User: A leucine on a helix of the Faecalicoccus tail assembly chaperone lies at the centre of the site this nanobody covers. What surrounds it?

Target sequence: MKAIELTINGEVYKLVAGFGFLREINSKAKVQLDDIKQEKKVGMTLYFASLIDGDVEALADVIDMLNKGQTPRLKRSDVEDYIVDDDTDIDALFKTVIDFLSQANVSKKAMETLRGTMDQSKANQ

Starting nanobody: QVQLQESGGGLVQPGGSLRLSCAASGSILSFPVMGWYRQPPGKQREWVATIILTDNTDYADSVKGRFAISRDNAKNTVYLQMNDLKPEDTAVYYCNALRPRSSSWGQGTQVTVSS

The two are predicted to dock like this:
């Protein structure tokens, strides 16, 4: 599954999991590391683990990155406002994004590995 | 948010070994990327090693083959095994724990390699 649609305040936005998304997520991770040389690409682990952990900032970041380059372009502030709105089913929003990344060819192996690691670590607590 | 405490530094002769520990006050599972950095005397802080939640590791060229990063999730601790130490490894070593929009740093532990 390469793309899904997300409806925010009555407008439909396309979320696309392609190589553009991979480059964007790793570019953002590199900025977070403060220009320190890091040769392995860690973007999917950084953002997906936080997403699975229920981090709303990671949810907003991932939605924004998945929509980058699409028309209509989702404003980051609109994603944030949607997330904080009490009428929004936040659990459903997390599930929609996580399920998409778990099925998309560019991200499903990373998601599968990461969920296995987090489940094993949770069982050892 | 999470507090990090490094330990295991000290004075060692060239060719010696040290194992650094970074104990976290909470779950390191909340920090998908953890790493070690160092600041040599009079120089900027530089990256040493990274471990991610799926246990992939990466190292700076200057330490590859000599240093090994590892993680114990049950003890909420990250380690840096340092072997074949050289005078240029002298630095304060810092542990770092990373989320997309936040990072935590320890206070550092001094490693001195001197003949």
């Amino acid at each position: 599954m390469k793309a899904i649609e997300l409806t925010i305040n009555g407008e439909v936005y396309k979320l696309v999991a392609g190589f553009g998304f991979l480059r964007e997520i790793n570019s953002k991770a590199k900025v977070q590391l403060d220009d320190i040389k890091q040769e392995k690409k860690v973007g999917m682990t950084l953002y997906f683990a936080s997403l699975i952990d229920g981090d709303v900032e990671a949810l907003a970041d991932v939605i924004d990155m998945l929509n980058k380059g699409q028309t209509p372009r989702l404003k980051r502030s609109d994603v944030e406002d949607y997330i904080v709105d009490d009428d929004t089913d936040i659990d459903a929003l997390f599930k929609t994004v996580i399920d998409f990344l778990s099925q998309a060819n560019v991200s499903k192996k990373a998601m599968e590995t990461l969920r296995g690691t987090m489940d094993q670590s949770k069982a050892n607590q | 948010q999470v507090q990090l405490q490094e330990s295991g530094g000290g004075l060692v002769q060239p060719g010696g070994s040290l194992r650094l520990s970074c104990a976290a006050s909470g779950s390191i599972l909340s920090f998908p990327v953890m790493g070690w950095y160092r600041q040599p005397p009079g120089k900027q802080r530089e990256w040493v090693a990274t471990i991610i939640l799926t246990d992939n590791t990466d190292y700076a060229d200057s330490v590859k083959g000599r240093f090994a990063i590892s993680r114990d999730n049950a003890k909420n601790t990250v380690y840096l095994q340092m072997n074949d130490l050289k005078p240029e490894d002298t630095a304060v070593y810092y542990c770092n724990a990373l989320r997309p929009r936040s990072s935590s740093w320890g206070q550092g532990t001094q490693v001195t390699v001197s003949s």

Expert: That is target Leu46, met by the binder's Pro32 and Val33 from CDR1 and Leu98 and Pro100 from CDR3. Nearby, the target offers an acidic patch (Asp53, Asp55, Glu57, Asp61) and a helix carrying Leu114 and Met118. Numbering is sequential along each chain and follows no antibody scheme. All structures and binding effects here are computed, not measured.

User: If we change the binder's aspartate 58 to asparagine and proline 100 to arginine, do we lose affinity?

Expert: Yes, predicted affinity falls sharply, and no reliable pose emerges. In CDR2, Asp58 sits near the like-charged target Glu39, while Pro100 rests on target Leu46, Tyr47 and Ser50. A long, charged arginine may fit that spot poorly, but the two changes cannot be separated.

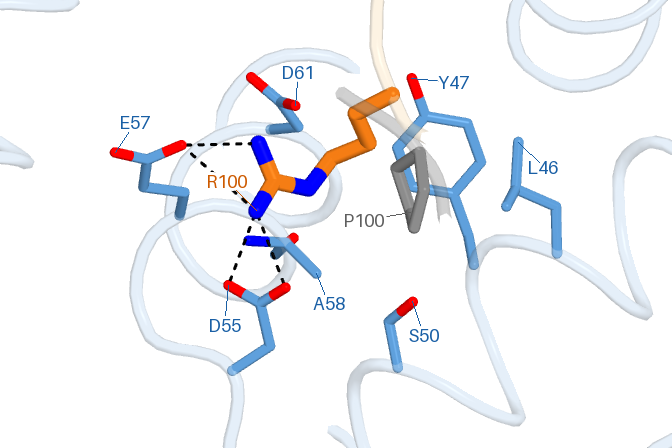
Proline 100 (gray) to arginine (orange), with target residues including Leu46, Tyr47 and Ser50 in blue. Throughout, dashed lines are the polar contacts of just the one model drawn; the description keeps to bonds found in a majority of the models.

User: Is the valine 33 to threonine mutant worse at binding than the starting design?

Expert: Yes, it is predicted to be worse, and its placement is uncertain. Val33 lies against target Leu46. Threonine has nearly the same shape but swaps a methyl for a hydroxyl, which probably suits this greasy contact less well.

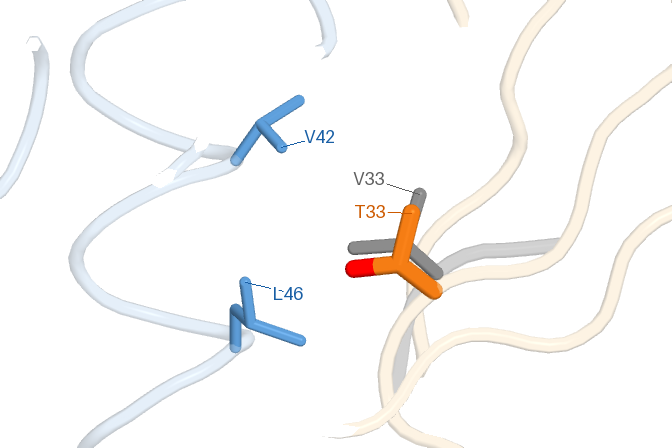
Valine 33 to threonine, beside target Val42 and Leu46.

User: Does the leucine 53 to aspartate mutant hold on to the target more tightly?

Expert: Seemingly not; its modelled grip loosens. The CDR2 leucine leans on target Leu114 and Met118, whereas aspartate only grazes Thr113 and Thr117. A carboxylate is likely a poor partner for that nonpolar helix face.

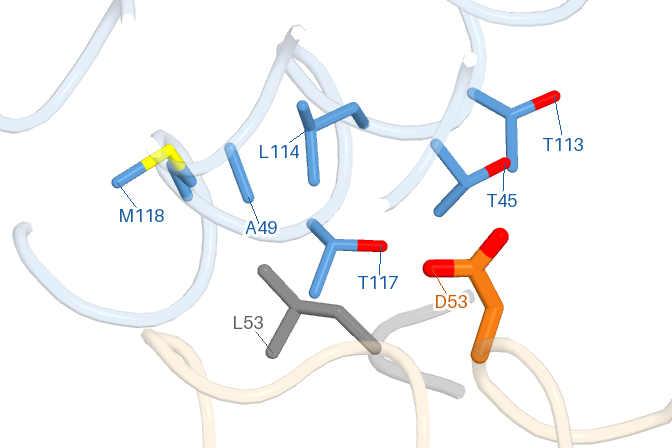
Leucine 53 to aspartate, facing target Thr113, Leu114, Thr117 and Met118.

User: Is leucine 29 to asparagine likely to harm binding?

Expert: No, it is predicted to help, and this becomes the best design so far. The CDR1 leucine touches target Ser121, while asparagine has no lasting partner here. Elsewhere, binder Arg45, Trp47 and Ile52 gain contacts with target Ile36, Glu39 and Lys40, but others disappear, so the contacts give no clear explanation.

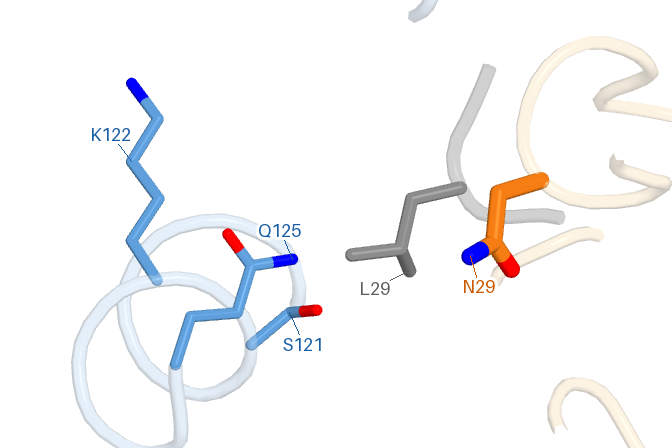
Leucine 29 to asparagine, near target Ser121, Lys122 and Gln125.

User: What do proline 100 to isoleucine and arginine 101 to methionine do to affinity?

Expert: They lower predicted affinity greatly, leaving no dependable pose. CDR3 gives up both the proline ring against target Leu46 and Tyr47 and the arginine's salt bridges to Glu57 and Asp61. Lost loop rigidity, lost charge pairing or both could be responsible.

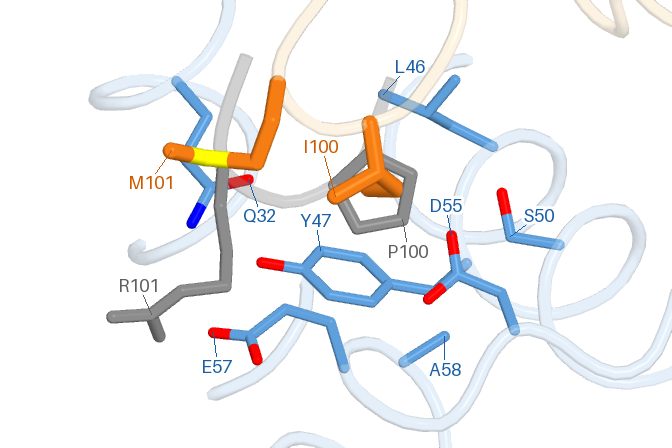
Proline 100 to isoleucine and arginine 101 to methionine, with target Leu46, Tyr47 and Glu57.

User: If we change valine 33 to phenylalanine, leucine 98 to aspartate and serine 102 to phenylalanine, do we lose affinity?

Expert: Yes, the expected loss is large, and the mutant cannot be placed confidently. Val33 and Leu98 both cover target Leu46, and Ser102 makes a backbone hydrogen bond to target Gln32. Extra bulk and a charge beside this nonpolar patch plausibly disrupt it, though no single change can be blamed.

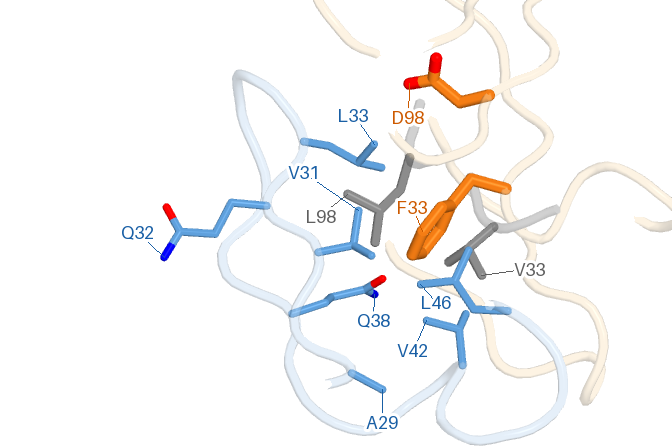
Valine 33 to phenylalanine and leucine 98 to aspartate, around target Gln32, Leu33 and Leu46.

User: Is the asparagine 56 to tyrosine mutant worse at binding than the best design so far?

Expert: Yes, it is computed to be worse. Asn56 in CDR2 just brushes target Lys40, while tyrosine reaches Thr113 and Thr117. However, binder Pro32 leaves target Leu46 and framework contacts with Ile36 and Glu39 vanish, suggesting that the new contact comes at the expense of the wider fit.

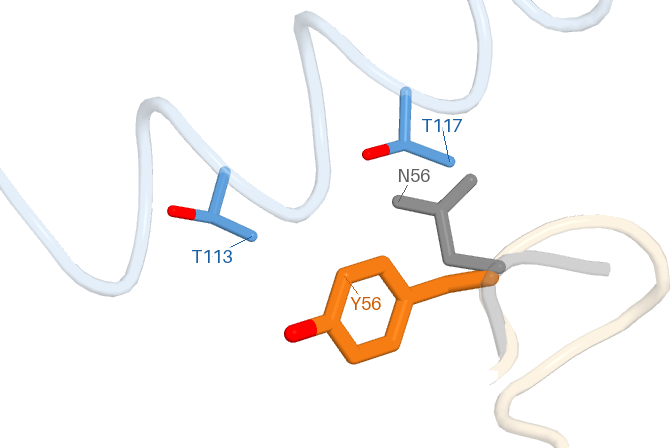
Asparagine 56 to tyrosine, by target Thr113 and Thr117, with the old binder overlaid on the new pose.

User: Does the threonine 50 to tryptophan mutant hold on more tightly?

Expert: Seemingly not; its predicted hold weakens. Thr50 in CDR2 hydrogen-bonds to target Gln38. Tryptophan lies against target Lys40 and Val42 instead, and binder Ile52 loses its contact with Lys40. The large ring apparently does not repay what it displaces.

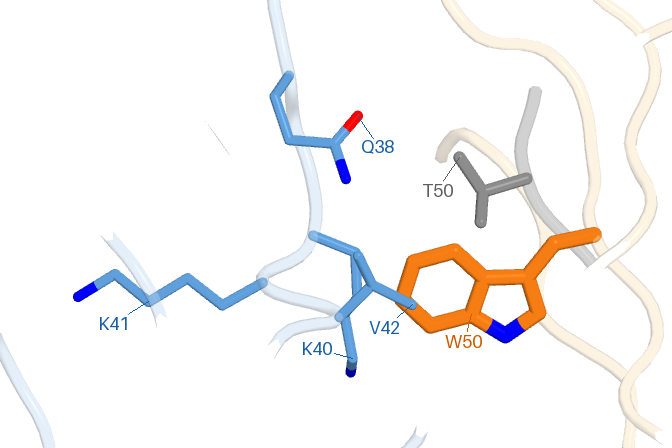
Threonine 50 to tryptophan, among target Gln38, Lys40 and Val42.

User: Is arginine 99 to glycine likely to be harmful?

Expert: Yes, it is predicted to be very harmful, with no convincing pose. In this design Arg99 only skims target Gln32 and Leu46, so direct contacts do not explain the drop. Glycine may make CDR3 too flexible.

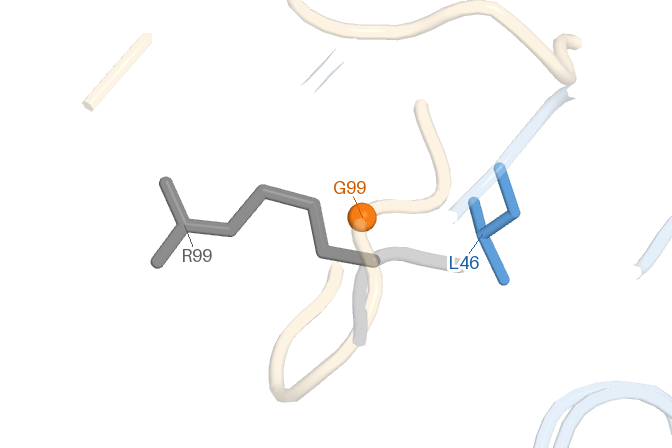
Arginine 99 to glycine, near target Leu46.

User: What do serine 30 to histidine and aspartate 58 to tyrosine do to affinity?

Expert: They raise predicted affinity greatly, and both are carried forward. Ser30 in CDR1 has no stable partner, but histidine rests against target Asp53 and hydrogen-bonds to it. Tyr58 trades the aspartate's contact with target Lys40 for Val42, removing a negative charge near Glu39. The pose also shifts, and binder Arg99 forms a salt bridge with target Asp53. Either change, or both, could drive the gain.

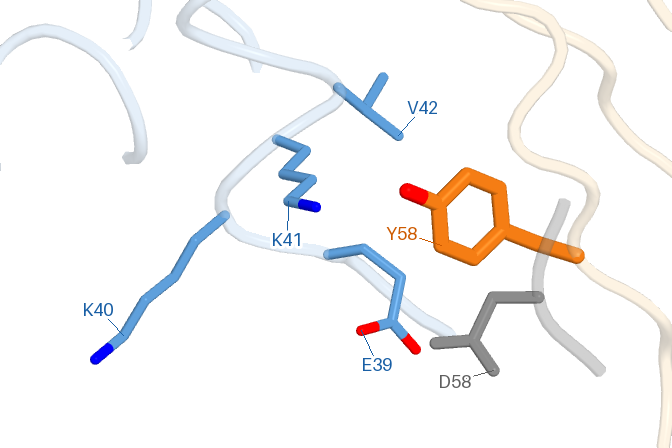
Aspartate 58 to tyrosine, alongside target Glu39, Lys40 and Val42.

User: If we change leucine 98 to valine and proline 100 to valine, do we lose affinity?

Expert: No, predicted affinity is about the same, so the best design so far stays. Position 98 moves from target Leu46 to Leu33, while Val100 keeps the proline's contacts with target Leu46 and Tyr47. A compact nonpolar replacement for proline seems tolerable, at least in this pairing.

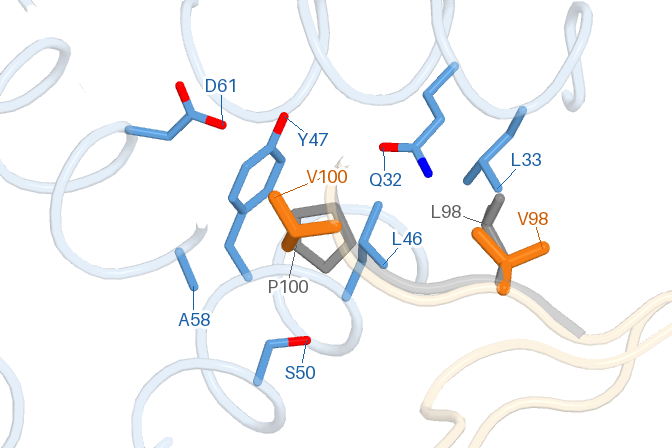
Leucine 98 to valine and proline 100 to valine, with target Leu33, Leu46 and Tyr47.

User: Is a mutant with isoleucine 52 to leucine, leucine 53 to isoleucine and leucine 98 to valine worse at binding?

Expert: No, it is predicted to be better, and all three changes are kept. Leu52 retains the contacts with target Lys41, Val42 and Thr45. Ile53 touches target Met118 more lightly, and Val98 exchanges target Leu46 for Gln32 and Leu33. Binder Arg101 and Ser102 gain backbone hydrogen bonds to Gln32, so together these small reshapings may seat CDR3 better.

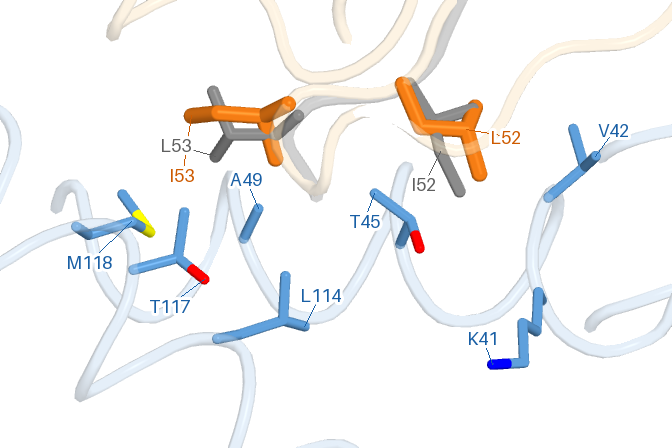
Isoleucine 52 to leucine and leucine 53 to isoleucine, facing target Val42, Thr45 and Met118.

User: Does the arginine 101 to glutamate mutant hold on more tightly?

Expert: Seemingly not; its modelled grip stays similar, and the change is not adopted. Arginine pairs with target Asp61 but sits near the positive Lys28 and Arg76. Glutamate pairs with Lys28 but sits near Asp61. On this mixed surface, either charge seems to bring both attraction and repulsion.

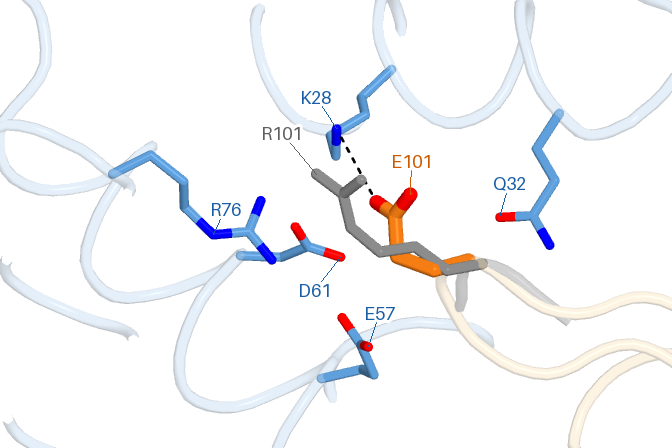
Arginine 101 to glutamate, among target Lys28, Asp61 and Arg76.

User: Is arginine 101 to leucine likely to harm binding?

Expert: Yes, weaker binding is expected. The backbone hydrogen bond to target Gln32 survives, but the salt bridge to Asp61 and the packing against Asp61 and Arg76 go. Unlike glutamate, leucine offers these charged neighbours nothing in exchange, which may explain the difference.

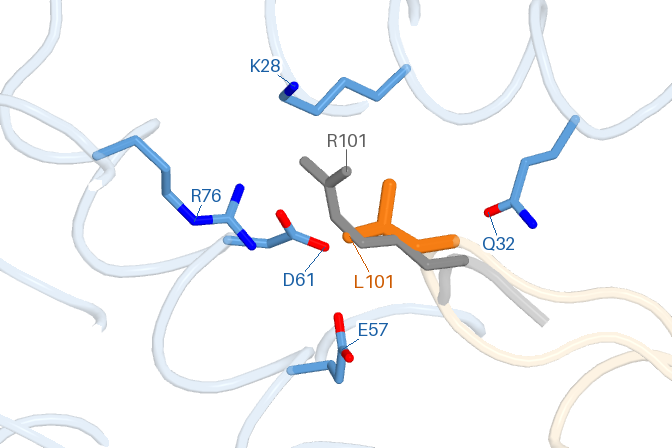
Arginine 101 to leucine, near target Gln32, Asp61 and Arg76.

User: What do proline 100 to tyrosine and arginine 101 to tyrosine do to affinity?

Expert: They lower computed affinity steeply. Both tyrosines hydrogen-bond to target Asp61, but the salt bridge is gone, and binder positions 100 and 33 both lose target Leu46. The rings may prop the binder away from the nonpolar centre of the site.

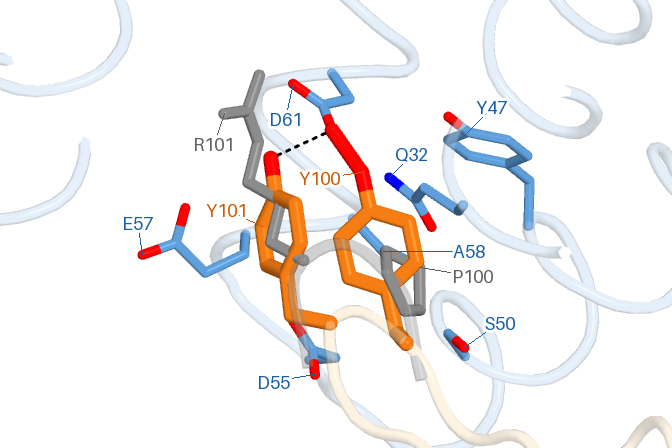
Proline 100 to tyrosine and arginine 101 to tyrosine, by target Tyr47, Glu57 and Asp61.

User: If we change leucine 52 to tyrosine, isoleucine 53 to leucine and arginine 99 to phenylalanine, do we lose affinity?

Expert: Yes, predicted affinity falls a long way. Tyr52 loses target Lys41, Leu53 settles on target Thr117 and Met118, and Phe99 cannot replace the arginine's salt bridges to target Asp53 and Asp55. Since earlier designs carry Leu53, the lost charge and the bulk at 52 are likelier causes, though neither is isolated.

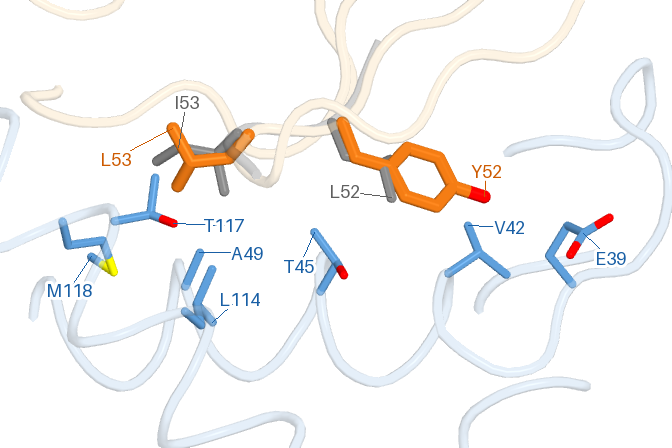
Leucine 52 to tyrosine and isoleucine 53 to leucine, with target Val42, Thr45 and Met118.

User: Is a mutant with asparagine 29 to phenylalanine, proline 32 to alanine and arginine 101 to tyrosine worse than the best design so far?

Expert: Yes, its predicted binding is far worse. The pose moves, with Phe29 leaving target Ser121 for a patch including Ala49 and Met118. Ala32 only grazes target Thr45 and Ala49, where proline covers both and Leu46. Tyr101 replaces the salt bridge to target Asp61 with hydrogen bonding. Thinner central packing may contribute, but the effects are entangled.

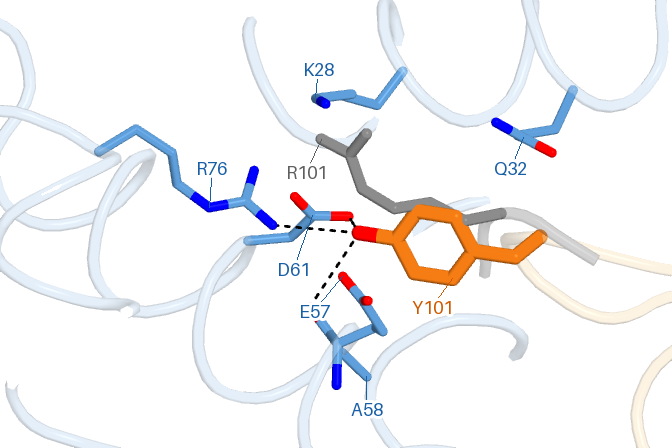
Arginine 101 to tyrosine, beside target Glu57, Asp61 and Arg76.

User: With valine 33 to tyrosine and leucine 52 to methionine, does the binder hold on more tightly?

Expert: Seemingly not; its modelled grip is much looser. Tyr33 keeps target Leu33 and Leu46 and extends to Ile36, Val42 and Thr45. Meanwhile, Met52 retains only Thr45, and binder Tyr58 loses target Glu39 and Val42. The new ring may crowd CDR2 out of its place.

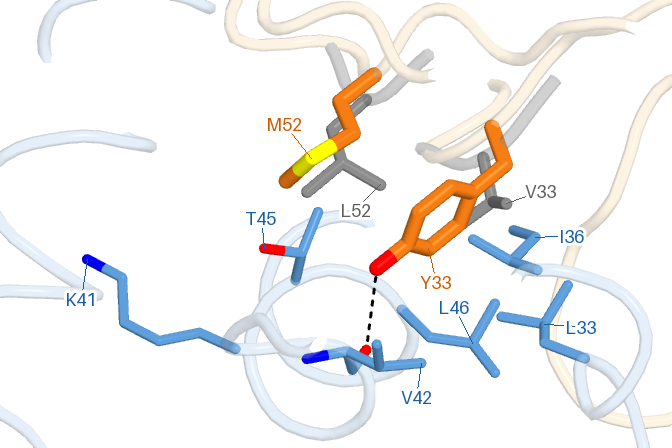
Valine 33 to tyrosine and leucine 52 to methionine, around target Val42, Thr45 and Leu46.

User: Is tyrosine 58 to leucine likely to be harmful?

Expert: Yes, it is predicted to weaken binding. Tyrosine lies across target Glu39 and Val42, which leucine hardly reaches. Being uncharged is apparently not enough here, and the ring's length and flat surface probably matter.

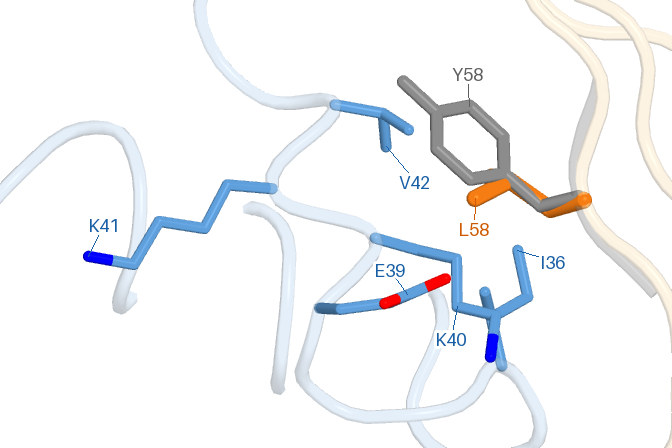
Tyrosine 58 to leucine, near target Ile36, Glu39 and Val42.

User: Which design comes out best overall?

Expert: The one combining leucine 29 to asparagine, serine 30 to histidine, isoleucine 52 to leucine, leucine 53 to isoleucine, aspartate 58 to tyrosine and leucine 98 to valine. It is predicted to bind far better than the start, with a confidently modelled interface.

Its sequence is: QVQLQESGGGLVQPGGSLRLSCAASGSINHFPVMGWYRQPPGKQREWVATILITDNTYYADSVKGRFAISRDNAKNTVYLQMNDLKPEDTAVYYCNAVRPRSSSWGQGTQVTVSS

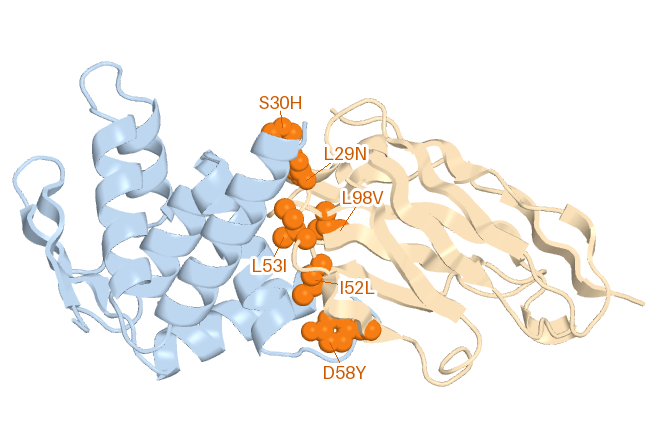
The whole final complex, with the target pale blue, the binder pale orange and side chains that differ from the start as orange spheres.

User: So what does this target want from a binder?

Expert: The predictions favor compact nonpolar side chains around target Leu46 and Leu33, supplied by binder Pro32, Val33, Val98 and Pro100, with the CDR3 backbone hydrogen-bonding to target Gln32. Beside target Val42, they favor an aliphatic residue at 52 and tyrosine at 58, while binder position 53 does better nonpolar than acidic. His30 and Arg99 complement the acidic patch around target Asp53, and position 101 accepts either charge better than leucine.

They argue against a polar residue at 33, glycine at 99 and large aromatics at 50 or 56. Bulky residues at 33 or 100 also look risky, although they appear only alongside other changes. Added contacts seem to count for little when they disturb the packing on target Leu46 and Val42.